User: The target is a Fis family transcriptional regulator.

Target sequence: MRWDALFADLESQFEALQESDLYGEVADRIRAEVGKITVLDRLRGAVNTVVRVELMDAEPVRGLLSRVGKDCLLLETERYEEWLIPVDALVAVHRLGPWAEPAVGAVEGKLGLTHLLRGIARDRSPVTLFCSAGGPVTGTIDRVGADFLELAEHPLDAPRRRSEVYNVRLVPTQALRALRRR

Starting minibinder: HHPTPEEEEREEEEFDLLEAILREYQELLERYKRKDATRAQNEETLRRARENKENLEEVMERFGLQGNIDLNALHTMIEFLIEKLEERLAQ

Computed backbone of the complex, before any changes:
């Protein structure tokens, strides 16, 4: 509540600046500074808040933004689903506050999409993949390469066994829109 | 939502400091806009603008506000005011 009043006062100061000989140049500088801010910076500013994301080729997801990697994010939903979402799959993000955080330190620079996918593969966690075309597919990740994963397709309620696998699918990471696991 | 007394005290201090910084900027901008300011008056305005910038930087660091887009815009507004005063005094 006091934050709203403070920012309203700041907005009024920017309006007052418009009436001065300072406006054009300072406005240009502020625009240039905002122009350096990336979607990842904005997402880092929203870690530990609930957001709603719209995705290419997948349903919208609402959940707690738990982590932001160098090219992806993790959401945790109220239904105890974990969603791994490449930033390139985002169409929109709703209800972000006025925060942006730069990538600081090497740790976040190391947490890329393929790093997280390798962890999921190692865990043998059954997943649902949402890809650039077609409906969702389910299975277990067998292999993660530099820019792809291989999914052994099987029903989520069946263990990964040769008799239960009905397809092996290579998915380029650029085609991945989201991964969901329980 | 019921903040603890300690959380309320911290939020009030944070707000009081930021309001003071914003009010100071308002005053200094008005001083800059006056065409009849003497050199000594402009020098004092510049000194106060530099102090206000430092105060904002300290408050932002103390309360973890460095990622706030609106406060960074205020920081830029103060920096620009400083630059304009320096140009005026260098003539």
């Amino acid at each position: 509540m006091r934050w709203d009043a403070l920012f309203a006062d700041l907005e009024s100061q920017f309006e007052a600046l418009q009436e001065s000989d300072l406006y054009g140049e300072v406005a240009d500088r502020i625009r240039a500074e905002v122009g350096k801010i990336t979607v990842l910076d904005r997402l880092r500013g929203a870690v530990n808040t609930v957001v709603r994301v719209e995705l290419m080729d997948a349903e919208p997801v609402r959940g707690l933004l738990s982590r932001v990697g160098k090219d992806c994010l993790l959401l945790e939903t109220e239904r105890y689903e974990e969603w791994l979402i490449p930033v390139d799959a985002l169409v929109a993000v709703h209800r972000l506050g006025p925060w942006a955080e730069p990538a600081v330190g090497a740790v976040e620079g190391k947490l890329g999409l393929t790093h997280l996918l390798r962890g999921i593969a190692r865990d043998r966690s059954p997943v649902t993949l949402f890809c650039s075309a077609g409906g969702p597919v389910t299975g277990t990740i067998d292999r993660v390469g530099a820019d792809f994963l291989e999914l052994a397709e099987h029903p989520l309620d069946a263990p990964r066994r040769r008799s239960e696998v009905y397809n092996v699918r290579l998915v380029p990471t650029q085609a991945l829109r989201a991964l969901r696991r329980r | 939502h019921h903040p603890t007394p300690e959380e309320e005290e911290r939020e009030e201090e944070e707000f009081d400091l930021l309001e003071a910084i914003l009010r100071e900027y308002q005053e200094l901008l008005e001083r800059y806009k006056r065409k009849d300011a003497t050199r000594a008056q402009n020098e004092e305005t510049l000194r106060r603008a530099r102090e206000n910038k430092e105060n904002l930087e300290e408050v932002m660091e103390r309360f973890g506000l460095q990622g706030n887009i609106d406060l960074n815009a205020l920081h830029t507004m103060i920096e620009f005011l400083i630059e304009k005063l320096e140009e005026r005094l260098a003539q």

The structures and binding effects, however plausible, are computed rather than measured.

True or false: relative to the starting binder, Phe80→Val would favor binding.

Model: True, and the predicted gain is large. On the binder's third helix, valine meets the same target residues as phenylalanine: Leu22, Glu25, Val26 and Arg29. The smaller side chain may let the helix settle better, though contacts also shift along the first helix. This candidate becomes the parent, the design that further mutations build on.

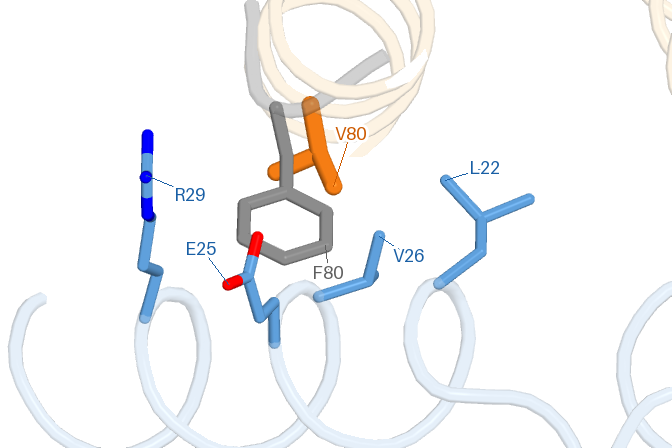
Phe80→Val beside target Leu22, Glu25, Val26 and Arg29, with the old side chain gray, the new one orange and target residues blue. These views use one predicted model apiece and draw its polar contacts as dashes; the text counts only contacts that most of the models share.

User: Sort Asp70→Val with Val80→Trp into one of three bins: stronger binder, weaker binder, or no change.

Model: Much weaker, as predicted, so the parent stays. The binder can no longer be placed reliably on the target, leaving no new contacts to interpret. Tryptophan may overcrowd the site that suited valine, but the mutation beside target Phe7 could also contribute.

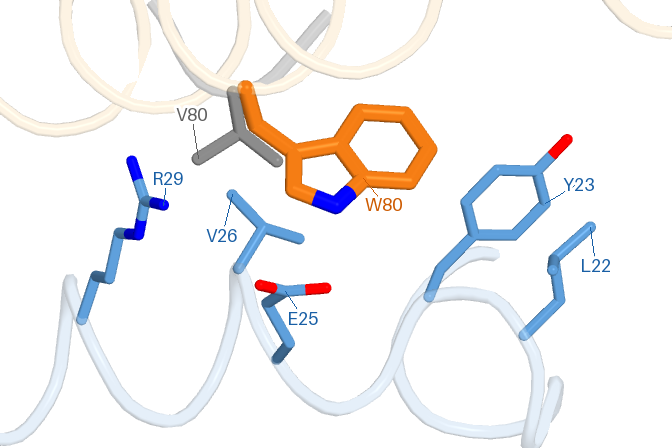
Val80→Trp with target Leu22, Tyr23, Glu25, Val26 and Arg29.

User: With Asp70→Tyr and Thr76→Ile, is binding tightened or loosened?

Model: Tightened, by the look of the prediction. On the third helix, aspartate touched only target Phe7, whereas tyrosine also reaches Leu10 and Pro98 and hydrogen-bonds to Glu11. Isoleucine keeps threonine's contacts with target Arg29 and Ile30 and adds Val26 and Glu33. Either could help by burying more nonpolar surface, and both are carried forward.

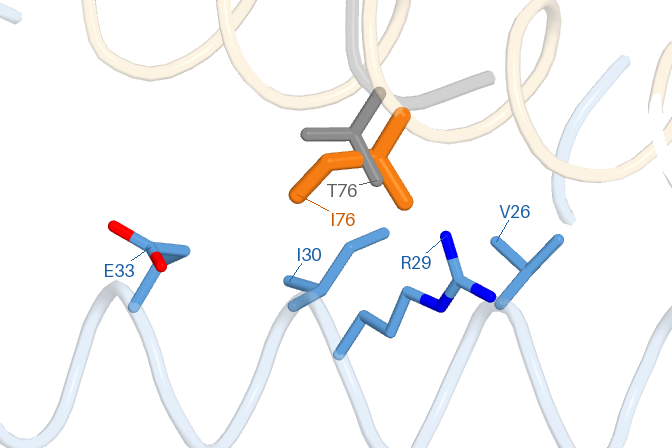
Thr76→Ile with target Val26, Arg29, Ile30 and Glu33.

User: Rank Tyr32→Val plus Tyr70→Arg against the parent: which binds more strongly?

Model: The parent is predicted to, and it is kept. On the first helix, Tyr32 lay against target Asp21 and Leu22 and hydrogen-bonded to the aspartate; valine only grazes Leu22. Arginine at 70 retains just target Phe7. A new salt bridge from binder Lys84 to target Asp21 apparently cannot offset these combined losses.

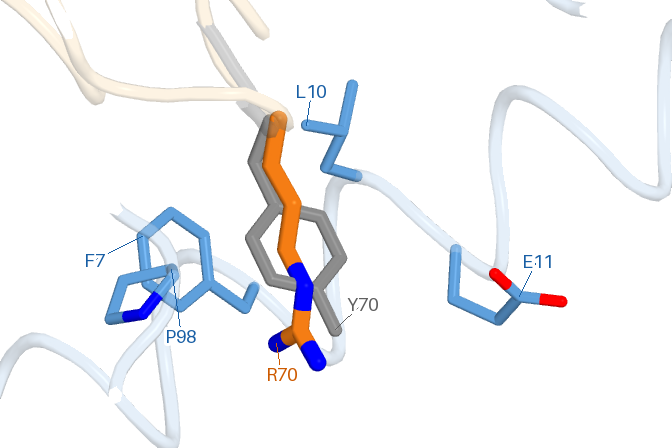
Tyr70→Arg with target Phe7, Leu10, Glu11 and Pro98.

User: In the computational model, do Glu14→Phe and Val80→Gln tighten or loosen the complex?

Model: They loosen the modelled complex greatly and are dropped. Phenylalanine on the first helix rests on target Trp3, which glutamate hardly reached, but binder Leu18 and Leu65 lose that tryptophan. Glutamine gains hydrogen bonds to target Glu25 and Arg29, yet puts a polar group by Leu22 and Val26, where valine may be cheaper to bury. Either mutation could be responsible.

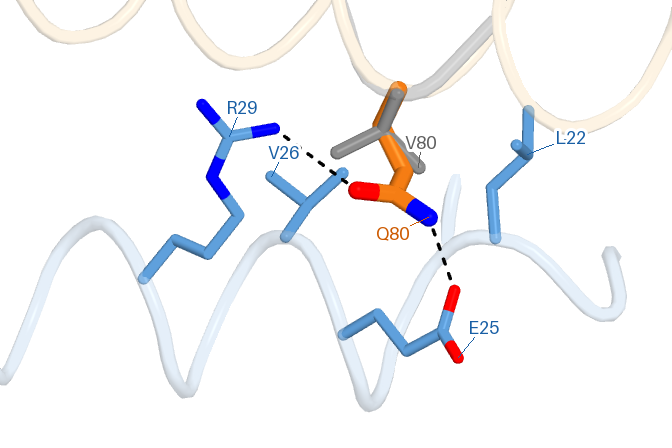
Val80→Gln with target Leu22, Glu25, Val26 and Arg29.

User: True or false: Ile76→Tyr would favor binding over the parent.

Model: False; it is predicted to disfavor binding, so isoleucine stays. Tyrosine hydrogen-bonds to target Glu33 but gives up Val26, and binder Tyr70 loses its hydrogen bond to target Glu11. A compact aliphatic side chain probably fits this patch better than a long ring.

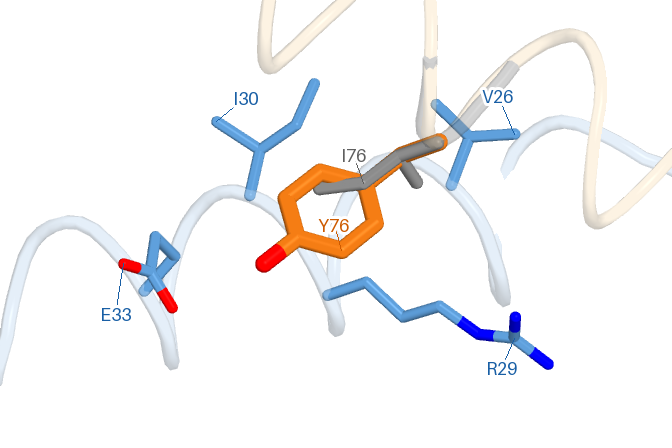
Ile76→Tyr with target Val26, Arg29, Ile30 and Glu33.

User: Where does Ile69→Tyr belong: stronger binder, weaker binder, or no change?

Model: Weaker binder, by prediction, and it is set aside. At the start of the third helix, isoleucine nestles among target Ile37, Arg42, Pro98, Trp99 and Ala100. Tyrosine keeps only Pro98, including the hydrogen bond between backbones, which suggests that its ring cannot occupy the same niche.

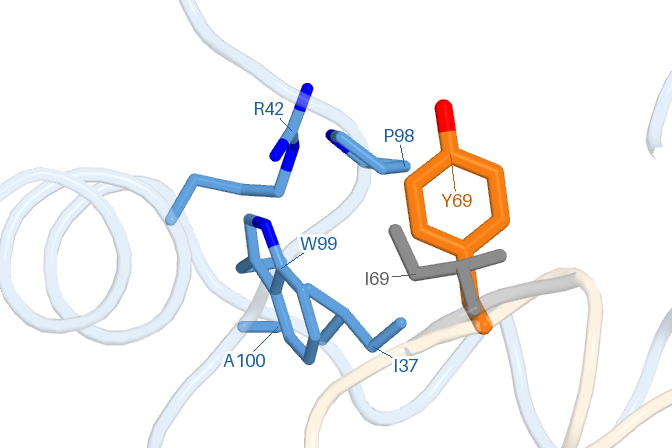
Ile69→Tyr with target Ile37, Arg42, Pro98, Trp99 and Ala100.

User: With Gln26→Phe and Leu65→Tyr, is binding tightened or loosened?

Model: Loosened, the prediction suggests, so neither is kept. Phenylalanine on the first helix still touches target Gln13 but lacks the parent's hydrogen bond to it. Tyrosine in the binder's loop meets target Trp3 and Trp99 as leucine did, while binder Ile69 loses Trp99. The added bulk may disturb that packing, but the two effects cannot be separated.

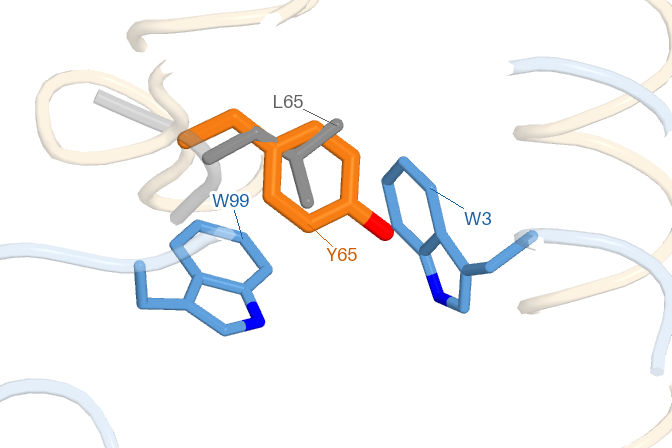
Leu65→Tyr with target Trp3 and Trp99.

User: Which binds more strongly, the parent or a candidate with Ala73→Asn and Leu74→Trp?

Model: The candidate appears stronger in the model and becomes the parent. Both third-helix positions keep their target partners, Ile30 for 73 and Leu10 for 74. Binder Tyr70 and Met77 let go of target Leu10, while Met77 gains target Val26 and binder Tyr25 gains target Gln13. Tryptophan may cover Leu10 more fully, but neither mutation can be credited alone.

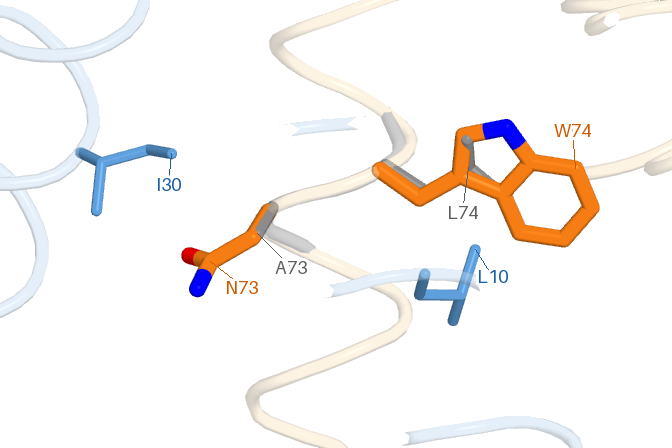
Ala73→Asn and Leu74→Trp with target Leu10 and Ile30.

User: Does Ile76→Val tighten or loosen the modelled complex?

Model: Neither; predicted binding is about the same, and the parent stays. Valine touches target Val26, Arg29 and Ile30 just as isoleucine does, so a slightly smaller branched side chain seems sufficient.

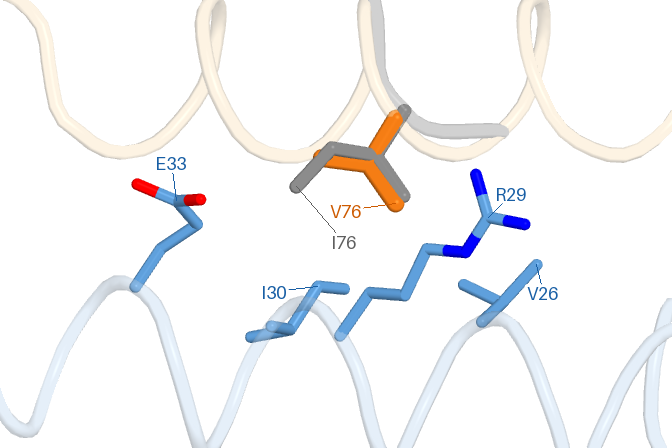
Ile76→Val with target Val26, Arg29, Ile30 and Glu33.

User: True or false: Gln26→Met with Met77→Phe would favor binding.

Model: False; binding is expected to be essentially unaffected, and neither is adopted. Methionine at 26 still lies against target Gln13, and phenylalanine at 77 inherits the contacts with target Gln13, Phe14, Leu17 and Val26. That largely nonpolar patch seems to accept a ring as well as a flexible chain.

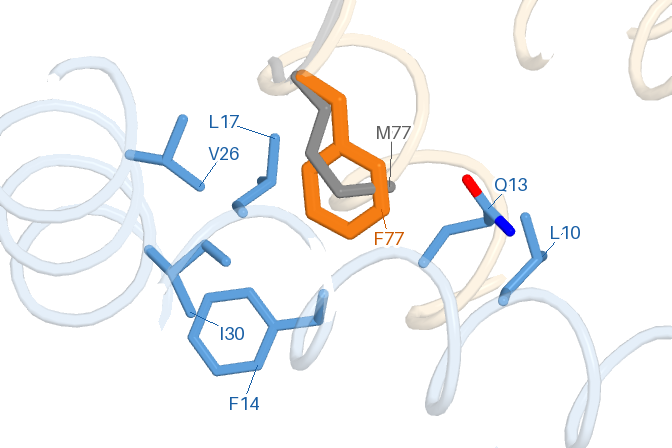
Met77→Phe with target Leu10, Gln13, Phe14, Leu17, Val26 and Ile30.

User: Sort Tyr25→Phe: stronger binder, weaker binder, or no change?

Model: No appreciable change is predicted, so tyrosine remains. Without its hydroxyl, this first-helix residue no longer contacts target Gln13 consistently, which suggests that the contact contributes little.

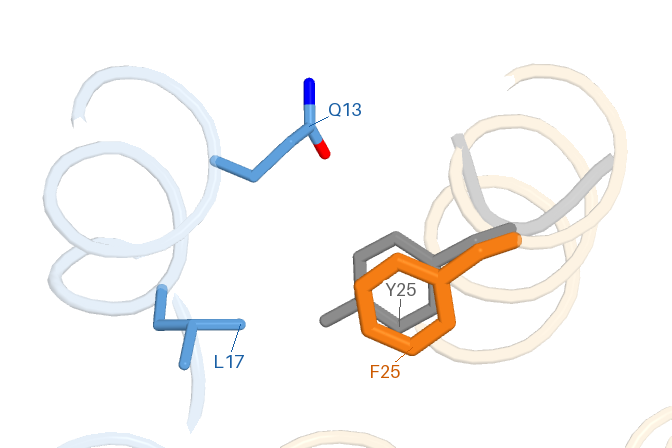
Tyr25→Phe with target Gln13 and Leu17.

User: With Ile69→Gln, is binding tightened or loosened?

Model: Loosened, going by the model, and the parent stands. Glutamine preserves the packing and backbone hydrogen bond with target Pro98 but loses Arg42 and Trp99. As with tyrosine, the backbone link survives, so the difference probably lies in isoleucine's nonpolar fit.

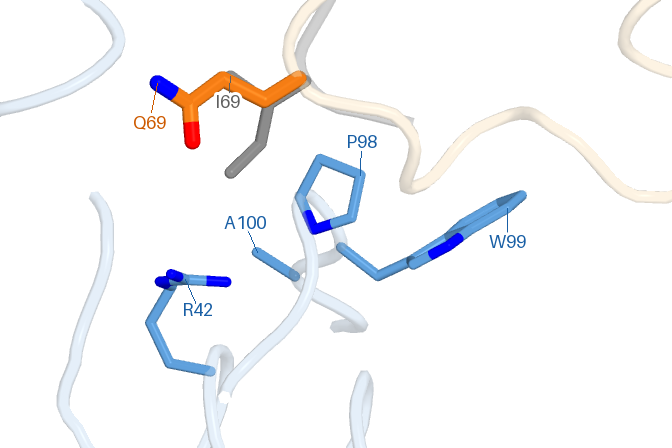
Ile69→Gln with target Arg42, Pro98, Trp99 and Ala100.

User: Rank Phe15→Tyr against the parent: which binds more strongly?

Model: Neither; they look equivalent in the prediction, and phenylalanine stays. This first-helix ring keeps target Arg2 and trades Trp3 for Leu6, apparently an even exchange.

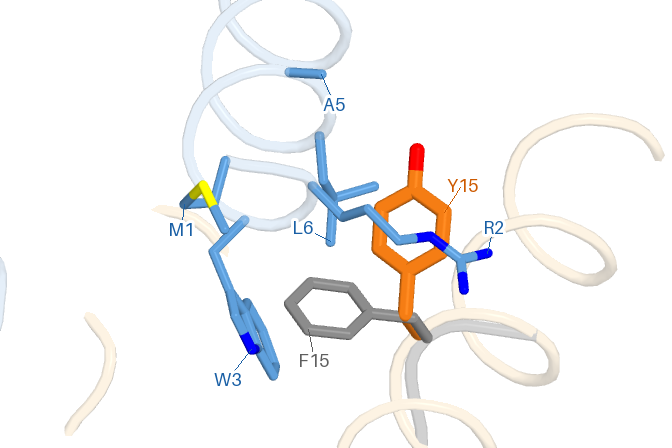
Phe15→Tyr with target Arg2, Trp3 and Leu6.

User: In the model, do Leu29→Phe and Tyr70→Glu tighten or loosen the complex?

Model: Neither; computed binding is about level, so the parent is retained. Leucine on the first helix touched only target Leu17, and phenylalanine adds Ala16, Ser20 and Leu22. Glutamate keeps target Phe7 but loses Pro98 and the hydrogen bond to Glu11. A gain may cancel a loss, or both effects may be small.

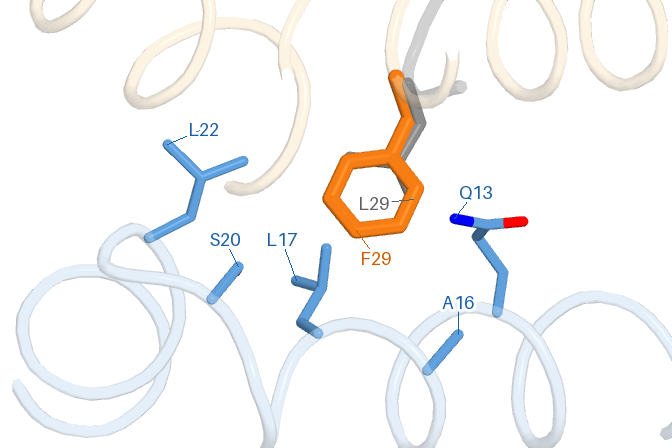
Leu29→Phe with target Gln13, Ala16, Leu17, Ser20 and Leu22.

User: True or false: Phe15→Met with Ile69→Ala would favor binding.

Model: False; the pair is predicted to disfavor binding and is dropped. Methionine holds target Arg2 and Trp3 and adds Leu6. Alanine keeps the backbone hydrogen bond to target Pro98 but none of isoleucine's packing on Arg42, Pro98 and Trp99. The other mutations at 69 make alanine the likelier cause, though it is not tested alone.

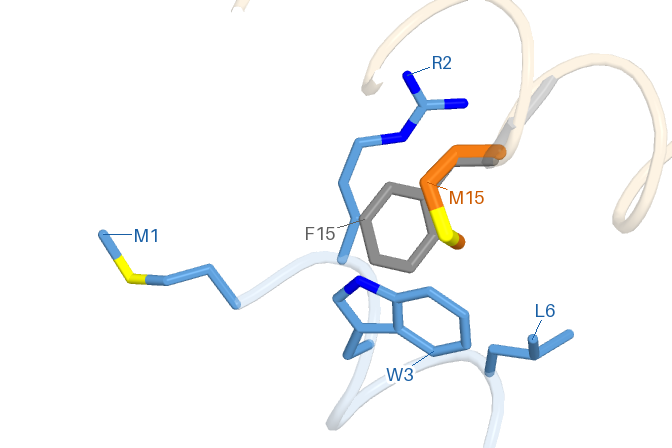
Phe15→Met with target Met1, Arg2, Trp3 and Leu6.

User: Which bin takes Glu27→Asp: stronger binder, weaker binder, or no change?

Model: No change to speak of in predicted binding, so glutamate stays. Neither side chain makes lasting contact with the target from this first-helix position, and the charge is preserved.

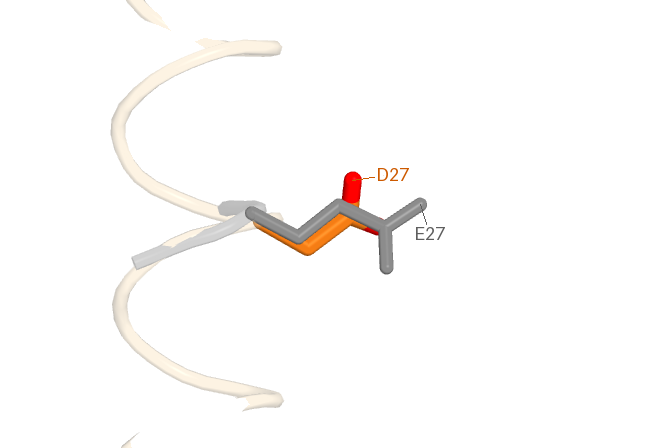
Glu27→Asp, with no target residue near enough to be drawn.

User: With Phe15→Gln and Glu19→Gln, is binding tightened or loosened?

Model: Seemingly neither, according to the model, and the parent is kept. Glutamine at 15 still touches target Arg2 and Trp3. Glutamine at 19 forfeits the salt bridge to Arg2 and only brushes target Leu6 and Asp9. That bridge may be dispensable because binder Glu12 and Asp16 pair with the same arginine.

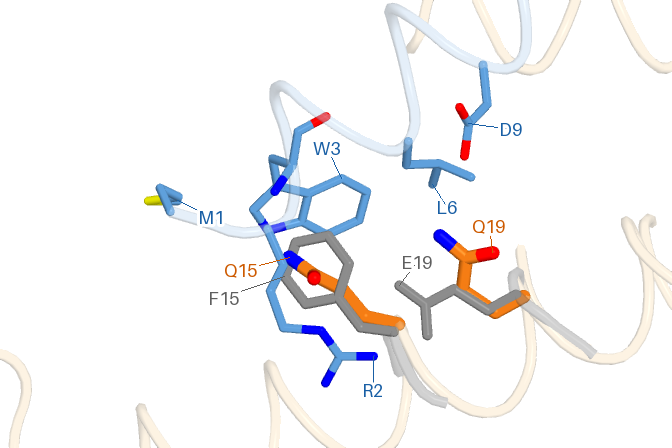
Phe15→Gln and Glu19→Gln with target Arg2, Trp3, Leu6 and Asp9.

User: Which design comes out best overall?

Model: The candidate carrying Phe80→Val, Asp70→Tyr, Thr76→Ile, Ala73→Asn and Leu74→Trp. It is predicted to bind far better than the start, with a confidently modelled interface.

Its sequence: HHPTPEEEEREEEEFDLLEAILREYQELLERYKRKDATRAQNEETLRRARENKENLEEVMERFGLQGNIYLNNWHIMIEVLIEKLEERLAQ

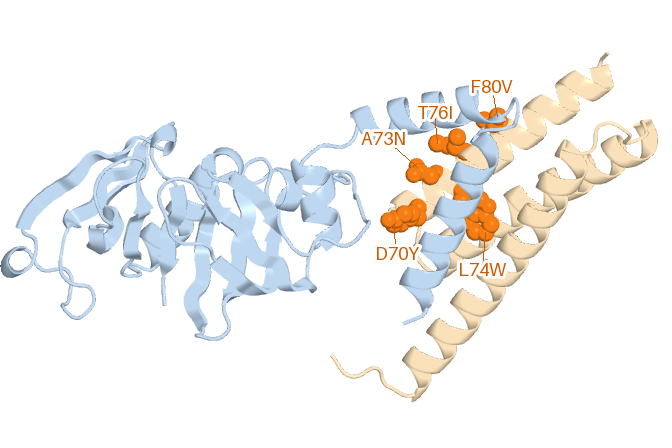
The whole final complex, with the target pale blue, the binder pale orange and the side chains that differ from the start as orange spheres.

User: What does this target want from a binder?

Model: The predictions favor compact, branched, nonpolar side chains along the binder's third helix: isoleucine at 69 against target Arg42, Pro98 and Trp99, isoleucine or valine at 76 against target Val26 and Ile30, and valine at 80 against target Leu22 and Val26. They also favor binder Tyr70 by target Phe7 and Glu11, and binder Asn73 and Trp74 by target Ile30 and Leu10, though that evidence comes from paired mutations.

The first helix supplies acidic residues around target Arg2, nonpolar packing on target Trp3, Leu6, Leu10 and Leu17, and a tyrosine at 32 by target Asp21. Its positions 15, 19, 25 and 27 appear tolerant of the mutations tried.

The predictions argue against aromatic rings at 69, 76 and 80, glutamine at 69, and probably alanine at 69, glutamine at 80 or losing the tyrosines at 32 and 70 together. At 76 and 80, they favor a close nonpolar fit over extra hydrogen bonds.